Q: The target is an XRE family transcriptional regulator from Aquificae.

Target sequence: MFEEVFRKFIRLKGAFTMANALNTSEKAVYSWSMEEDSPFFRRNPLHRAVEVLDVLKRYSPELLYEVLSEIAERYGYRLEKLPAEEDIKLSKLLKEVSDVPQELIKAYEDGNLTEEEIEKVIKEIQEAQEVLAKKKAYLQWRLEQKKPIRLRRSLG

Starting minibinder: MSREEAVEEMEEVFEAAIEILIAEGANSAEVVELIDNYIRAARQLLSGDDAERFVRRFEQLKRRVLS

Co-folded model of the target and the binder:
């Protein structure tokens, strides 16, 4: 995992650049760029970090979120948990879905359906679809907790 | 979007929502009230065979919730 990142960095900036920054040998940096089937292959520090993150995922998902959030923020990025950080409440789902028939009745009340009224109806339907999609993604994420991680990538 | 397309989208939203609400253990009385609101809207917005098809389908879903 990440061997290609080290290979690209060595090509662009040289192994000595990373070895010097990390106070390690160029030999170590080259070993991190090797294919897994090479006798010179060594697990790189990013791969070890992922192994630690896998332990956190299994035993303390809250600490995993903290670590990933701190790493992202350090480099000017924002972490968003997928499918969602919070479950959609059933009361919110009920409300958004219940608003659809009410807006349709309002738009057709006088029989004079304008372009603006059509746009409002479409928007209300899209809002309900968005909440449903978020809830569905959350439920799919729950099911994925019992499956290999590799299979999840093929669905995106 | 045509009227027919809007009603079709409404039907798809409703069916997806009902399956999720059942799976998540939503209160049966609230789910039935939601179904009844959609049936009421269908009778106001659709005519003839379209209204009856919609109502028939949703009455079947209500039976599933109550079973």
């Amino acid at each position: 995992m990440f061997e290609e990142v080290f290979r690209k960095f060595i090509r662009l900036k040289g192994a000595f650049t990373m070895a010097n920054a990390l106070n390690t040998s160029e030999k170590a940096v080259y070993s991190w760029s090797m294919e897994e089937d090479s006798p010179f292959f060594r697990r790189n520090p990013l791969h070890r970090a992922v192994e630690v993150l896998d332990v956190l995922k299994r035993y303390s998902p809250e600490l995993l979120y903290e670590v990933l959030s701190e790493i992202a923020e350090r480099y000017g990025y924002r972490l968003e948990k997928l499918p969602a950080e919070e479950d959609i409440k059933l009361s919110k789902l009920l409300k958004e879905v219940s608003d659809v028939p009410q807006e349709l009745i309002k738009a057709y009340e006088d029989g004079n359906l304008t372009e603006e009224e059509i746009e409002k109806v479409i928007k209300e339907i899209q809002e309900a679809q968005e909440v449903l999609a978020k809830k569905k993604a959350y439920l799919q994420w729950r099911l994925e907790q019992k499956k290999p991680i590799r299979l999840r990538r093929s669905l995106g | 979007m045509s009227r027919e397309e809007a009603v079709e989208e409404m039907e798809e939203v409703f069916e997806a929502a009902i399956e999720i609400l059942i799976a998540e253990g939503a209160n049966s009385a609230e789910v039935v009230e939601l179904i009844d609101n959609y049936i009421r809207a269908a009778r106001q917005l659709l005519s003839g065979d379209d209204a009856e098809r919609f109502v028939r389908r949703f009455e079947q879903l209500k039976r599933r919730v109550l079973s």

A: All structures and outcomes here are computed predictions, with no measurement behind them.

Q: The first round swaps M10F+E24K into the binder. What happens?

A: The pair is predicted to be damaging, so the starting design remains the parent sequence. In the binder's first helix, M10 rests against target V100 and L104, while E24 touches L90 and forms salt bridges with K135 and R142. The variant has no reliable placement on the target. Lysine probably clashes with those positive charges, though the bulkier phenylalanine may contribute.

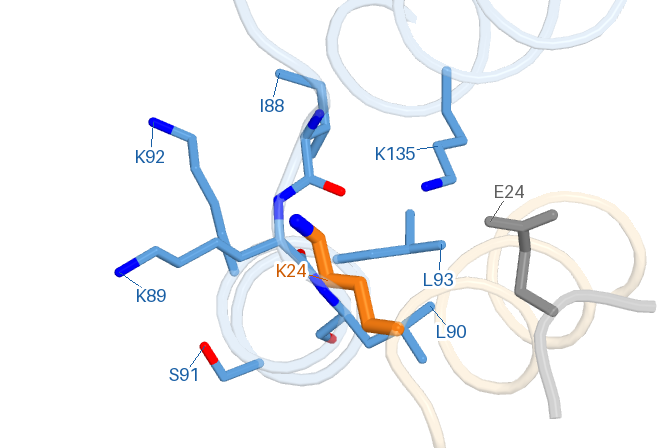
E24K overlaid on the parent's pose near target L90, L93 and K135, with the old side chain gray, the new one orange and target residues blue. Each close-up shows one of several predicted models, with close polar atoms joined by dashes; the description keeps to bonds found in a majority of the models.

Q: What about A16W+A17L+A41S?

A: The modelled interaction gets weaker. In the first helix, A16 grazes target L132 and A17 sits against V97 and L132; in the second, A41 meets target P101 and I105. After the swaps, the binder's position is uncertain. Crowding or added polarity could be responsible, but the effects cannot be separated.

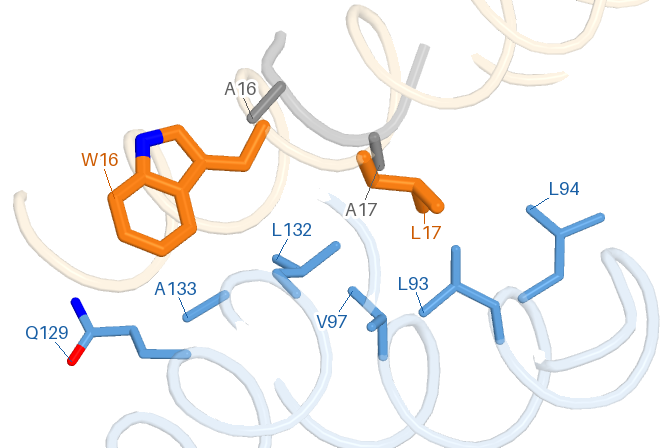
A17L and A16W with target L93, L94, V97 and L132.

Q: And R3D alone?

A: It is predicted to be damaging. R3, early in the binder's first helix, leans on target Y108, and with aspartate no dependable arrangement emerges. A short, charged side chain may be a poor substitute for arginine's long stem beside an aromatic ring.

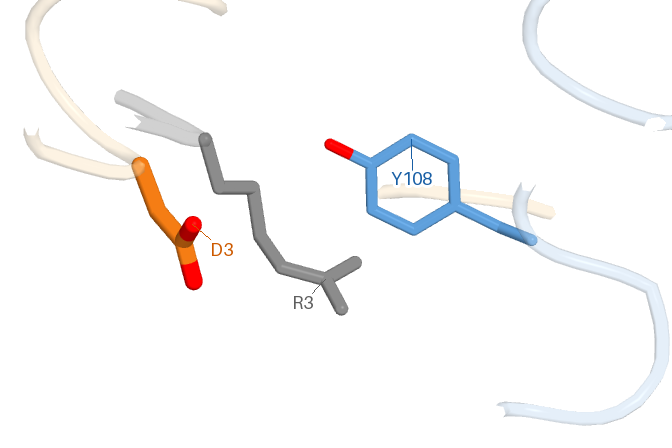
R3D beside target Y108, overlaid on the parent's pose.

Q: How does R3V+I20Y+L34I fare?

A: This round weakens the modelled interaction and leaves the docking unclear. Besides R3's contact with target Y108, the parent has I20 against target L93, K135 and L139, and second-helix L34 against target V97 and S98. Tyrosine may be too large at position 20, or isoleucine's branching may fit badly at 34.

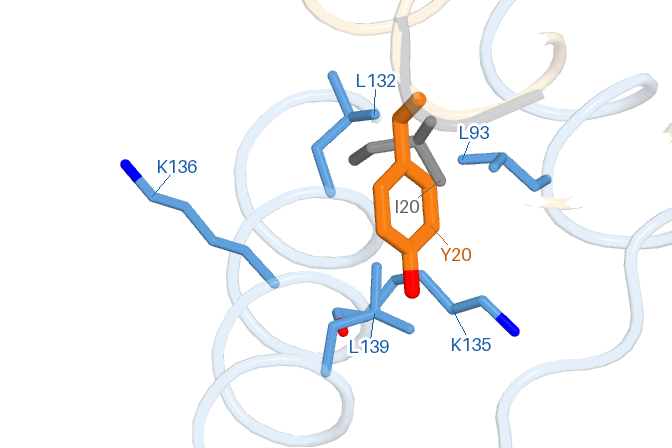
I20Y on the parent's pose, among target L93, L132, K135 and L139.

Q: What if the swaps are R3V+Q44Y?

A: They are predicted to be tolerated, with about the same result, and the parent sequence stays. Binder V3 keeps contact with target Y108 and reaches L113. In the second helix, Y44 lies against target I105, which glutamine only brushed, while binder V13 loses target L132. This suggests that I20Y or L34I was the trouble in the previous round, unless Y44 is masking a cost of valine.

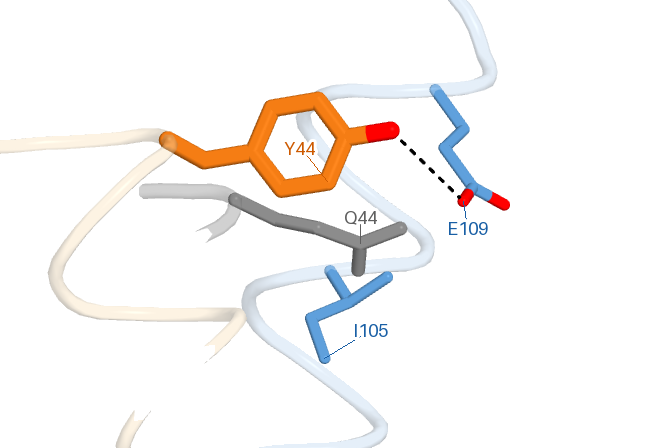
Q44Y with target I105 and E109.

Q: What comes of A6I+V13I?

A: The modelled interaction gets stronger, and this becomes the parent sequence. Both sites are in the binder's first helix. A6 hardly reached target I125, whereas I6 settles on L104. V13 met target Q129 and L132, and I13 extends that to V97, I125 and A128. The extra hydrocarbon plausibly fills space between the target's helices, though neither swap can be credited alone. Some packing disappears elsewhere: binder M10, A17 and E24 lose it with target V100, L132 and K135, respectively.

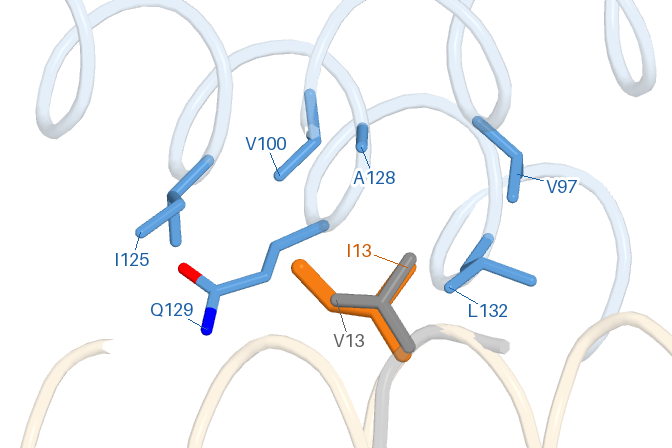
V13I among target V97, I125, A128, Q129 and L132.

Q: On that parent, what does E24R do?

A: It is predicted to be severely damaging. Binder E24 touches target L90 and still pairs with K135 and R142, but the arginine variant finds no convincing placement. Reversing the charge likely turns attraction into repulsion.

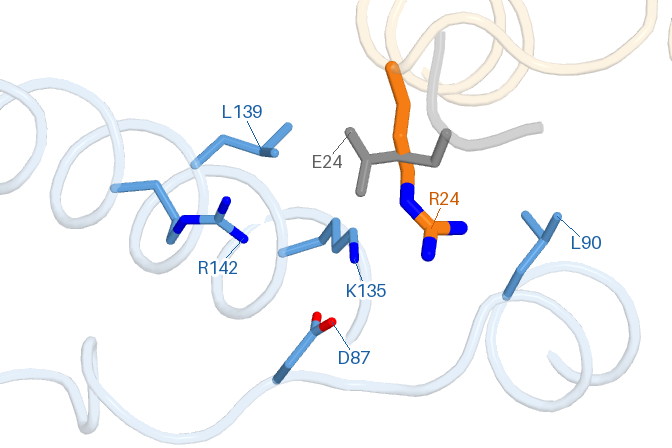
E24R with target D87, L90, K135 and R142.

Q: And E24I at the same site?

A: The modelled interaction again gets much weaker, with no settled arrangement. Isoleucine is uncharged, so repulsion cannot be the whole story. The likelier common cause is losing glutamate's salt bridges to target K135 and R142.

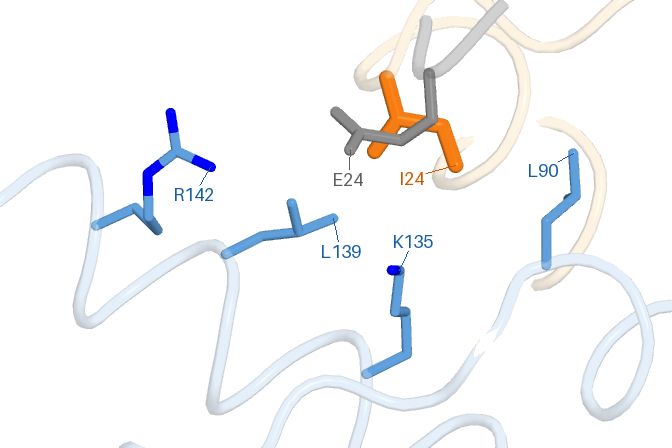
E24I near target L90, K135, L139 and R142.

Q: What is the result of I20E+S47D?

A: Heavy damage is predicted, and the binder cannot be placed with confidence. Its S47 lies in a loop without lasting target contact, while I20 nestles against target L93, K135 and L139. Suspicion falls on putting a carboxylate among those leucines, even with a lysine nearby, although the loop swap is not cleared.

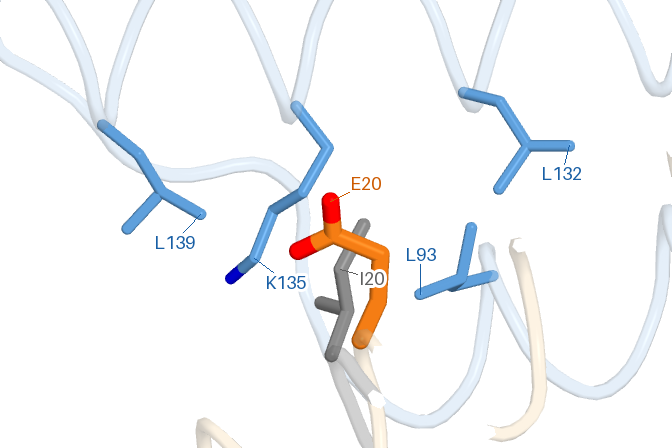
I20E among target L93, L132, K135 and L139.

Q: How about R3K+I6N?

A: Together they make the modelled interaction far weaker, and the pose becomes uncertain. In this parent, R3 only skims target Y108, but I6 rests on target L104. Since lysine preserves the charge, polar asparagine on a hydrophobic surface seems the more likely culprit.

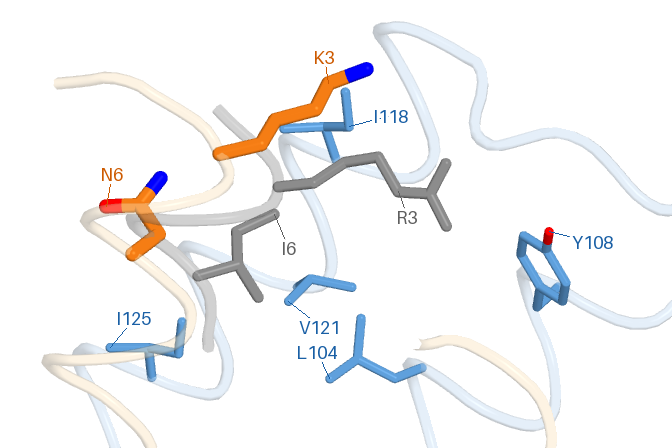
I6N and R3K overlaid on the parent's pose, with target L104, Y108, V121 and I125.

Q: What happens with Y38E+Q44P?

A: This pair is predicted to be very damaging. In the binder's second helix, Y38 covers target V97 and P101 and hydrogen-bonds to the V97 backbone, while Q44 now lies along target I105 and Y108. The variant gives no trustworthy contacts. Glutamate replaces a ring with a charge, and proline tends to disrupt helices, so either could explain it.

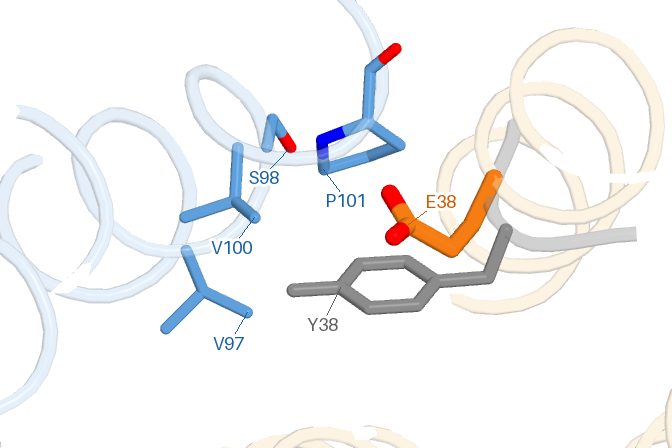
Y38E on the parent's pose, beside target V97, S98, V100 and P101.

Q: What does A17V do by itself?

A: The modelled interaction gets much weaker. Binder A17 sits against target V97, and with valine there is no clear docking. The space probably fits little more than a methyl group, and valine also suits a helix less well than alanine.

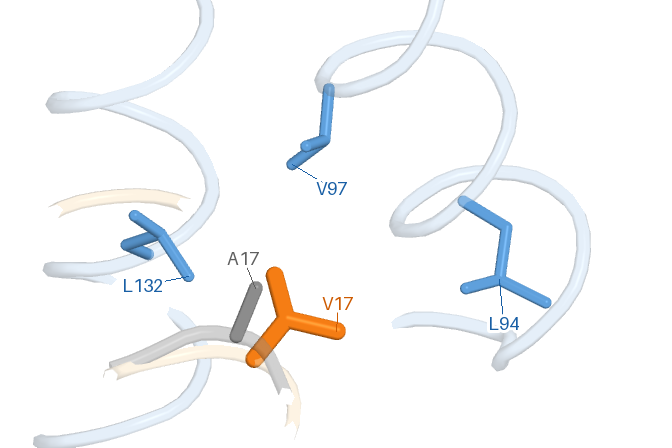
A17V with target L94, V97 and L132.

Q: And A17I+Q44W?

A: That round is predicted to be highly damaging. The parent's contacts, A17 with target V97 and Q44 with target I105 and Y108, give way to an uncertain pose. Tryptophan's share is unknown, but every variant enlarging position 17 has fared worse, which supports a tight fit there.

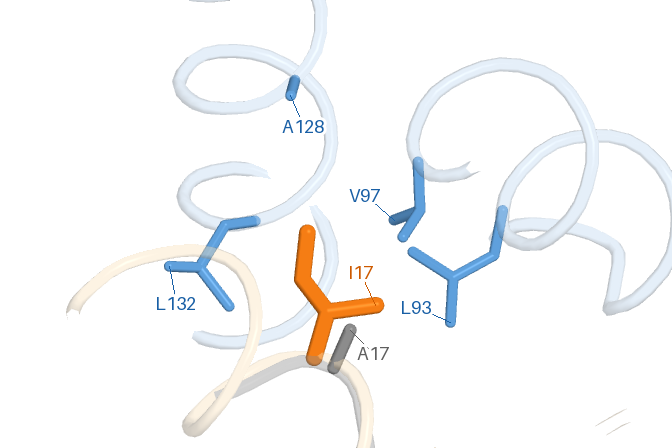
A17I among target L93, V97, A128 and L132.

Q: Where does R3A+A16M+E24W lead?

A: To a far weaker modelled interaction, without a reliable arrangement. In the parent, R3 brushes target Y108, A16 touches target L132, and E24 pairs with target K135 and R142. Losing those salt bridges could suffice, as the single swaps at 24 suggest, so little can be concluded about positions 3 and 16.

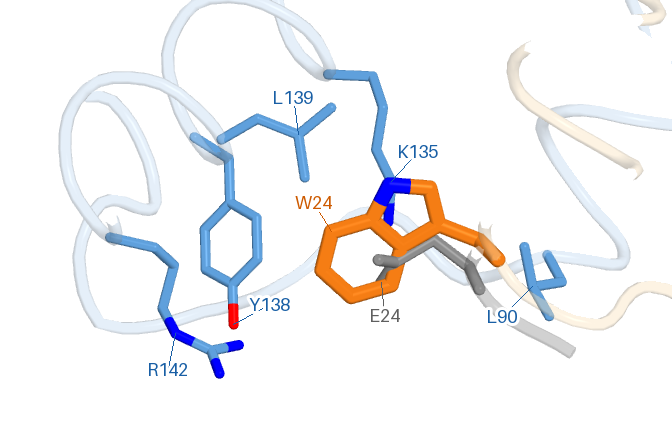
E24W with target L90, K135, Y138, L139 and R142.

Q: How does I20T turn out?

A: It is predicted to be strongly damaging. Binder I20 fits against target L93, K135 and L139, whereas the threonine variant has no well-defined position. Threonine is branched too, but smaller and polar. Taken with the tyrosine and glutamate variants, this points to a site that prefers a medium-sized aliphatic side chain.

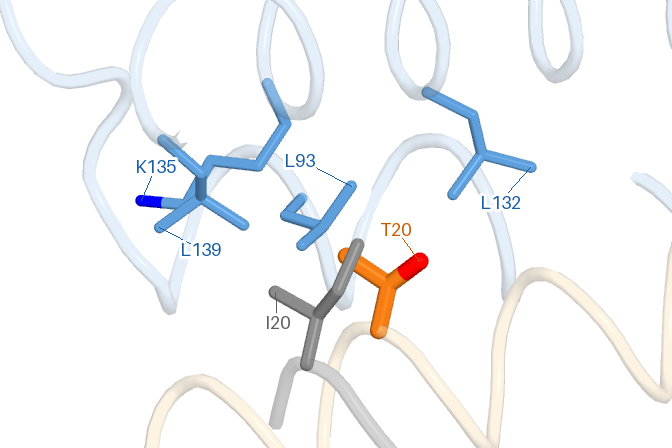
I20T beside target L93, L132, K135 and L139.

Q: What about A23G+Q44M?

A: The pair is predicted to be advantageous and is carried forward as the parent sequence. Position 23, in the binder's first helix, has no persistent target contact as alanine or glycine. M44 meets target I105 and Y108 just as glutamine did. Methionine may suit that nonpolar patch, but the unchanged contacts do not reveal which swap helps.

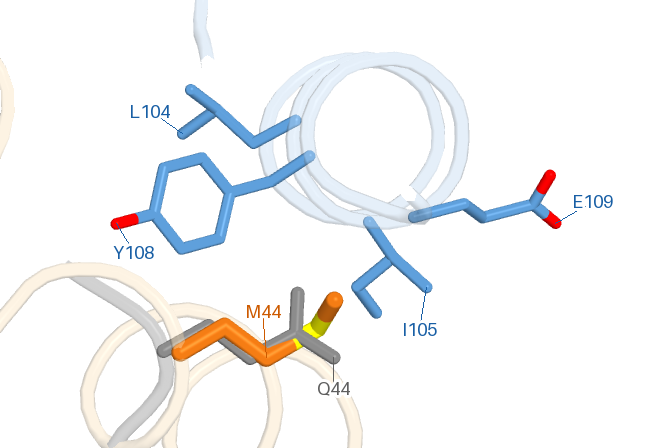
Q44M with target L104, I105, Y108 and E109.

Q: What is the effect of N37K?

A: The modelled interaction gets stronger, so K37 joins the parent sequence. In the binder's second helix, N37 touched target P101. Lysine keeps that contact and adds a hydrogen bond to target S98, so its longer reach is a plausible source of the gain.

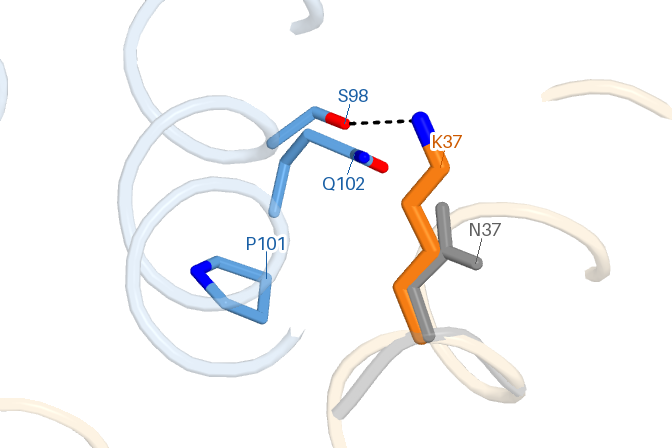
N37K near target S98, P101 and Q102.

Q: And Y38F+M44Q?

A: These swaps are predicted to be damaging, and the parent sequence is unchanged. Binder F38 still covers target V97 and P101, but lacks the hydroxyl that bonded to the V97 backbone. Q44 retains methionine's partners, target I105 and Y108. The cost could come from the missing hydrogen bond, the more polar residue at 44, or both.

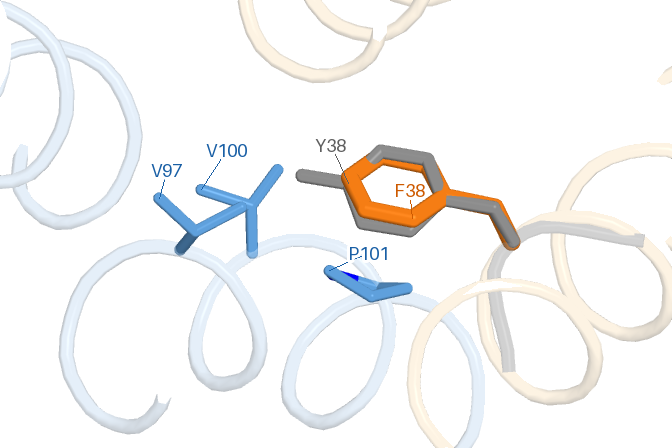
Y38F with target V97, V100 and P101.

Q: What does F14L+Y38F+M44Q give?

A: This combination is predicted to be advantageous and becomes the parent sequence. Binder F38 again loses the hydrogen bond while keeping target V97 and P101, and Q44 keeps target I105 and Y108. The only difference from the previous round is F14L, so that swap accounts for the turnaround in this setting. Yet neither phenylalanine nor leucine at this first-helix position steadily touches the target. Binder A41 gains contact with target L104, hinting that leucine lets the binder's helices settle differently.

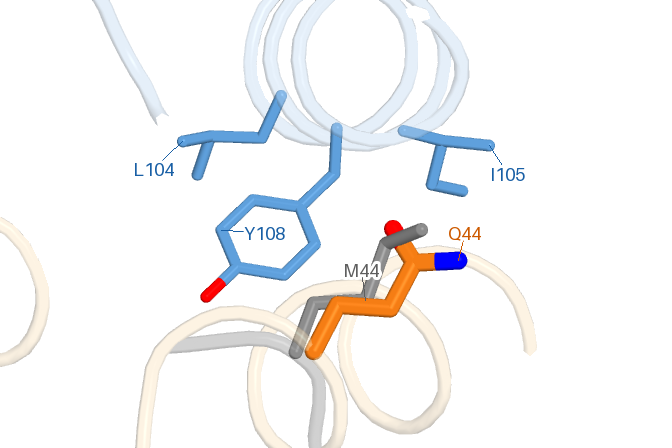
M44Q beside target L104, I105 and Y108, with the earlier binder overlaid on the variant's pose.

Q: Which design comes out best overall?

A: The one from that round, whose modelled interaction is far stronger than the starting design's and whose interface is confidently predicted. It carries A6I+V13I+F14L+A23G+N37K+Y38F, with position 44 back to glutamine.

Final sequence: MSREEIVEEMEEILEAAIEILIGEGANSAEVVELIDKFIRAARQLLSGDDAERFVRRFEQLKRRVLS

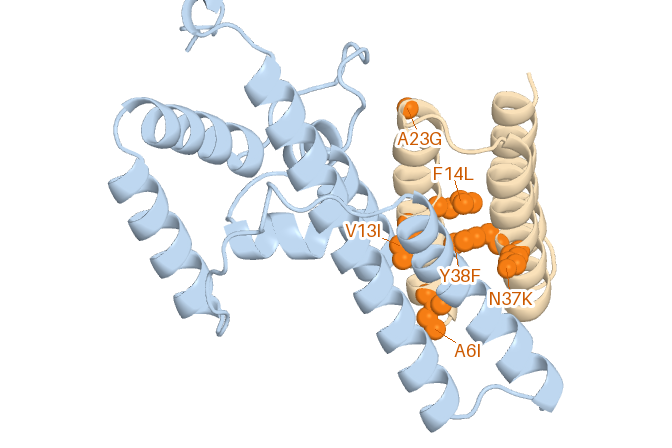
The whole final complex, with the target pale blue, the binder pale orange and side chains that differ from the start as orange spheres.

Q: What does this target want from a binder?

A: The predictions favor two helices presenting closely fitted hydrophobic side chains. On the binder's first helix, that means isoleucine at 13 against target V97, I125, A128, Q129 and L132, a small alanine at 17 against target V97, and isoleucine at 20 against target L93, K135, K136 and L139. Binder M10 and L21 extend the surface to target L104 and L94. Glutamate is favored at 24, where the final design keeps a salt bridge to target R142. Binder E8 also pairs with target R11, and binder R3 and E9 hydrogen-bond to target Y108 and Q129.

On the second helix, the favored design has L34 and an aromatic ring at 38 over target V97, with A41 and L45 on target L104. Lysine is favored at 37 beside target P101, although its bond to S98 is absent from the final model. Position 44, by target I105, appears more permissive, accommodating glutamine, methionine or tyrosine. Residues off the interface matter too, as leucine at 14 shows.

The predictions argue against enlarging A17, making position 20 polar, removing the acid at 24 or putting aspartate at 3. Asparagine at 6, tyrosine at 20, glutamate at 38 and proline at 44 also look unfavorable, though each appears only alongside other swaps.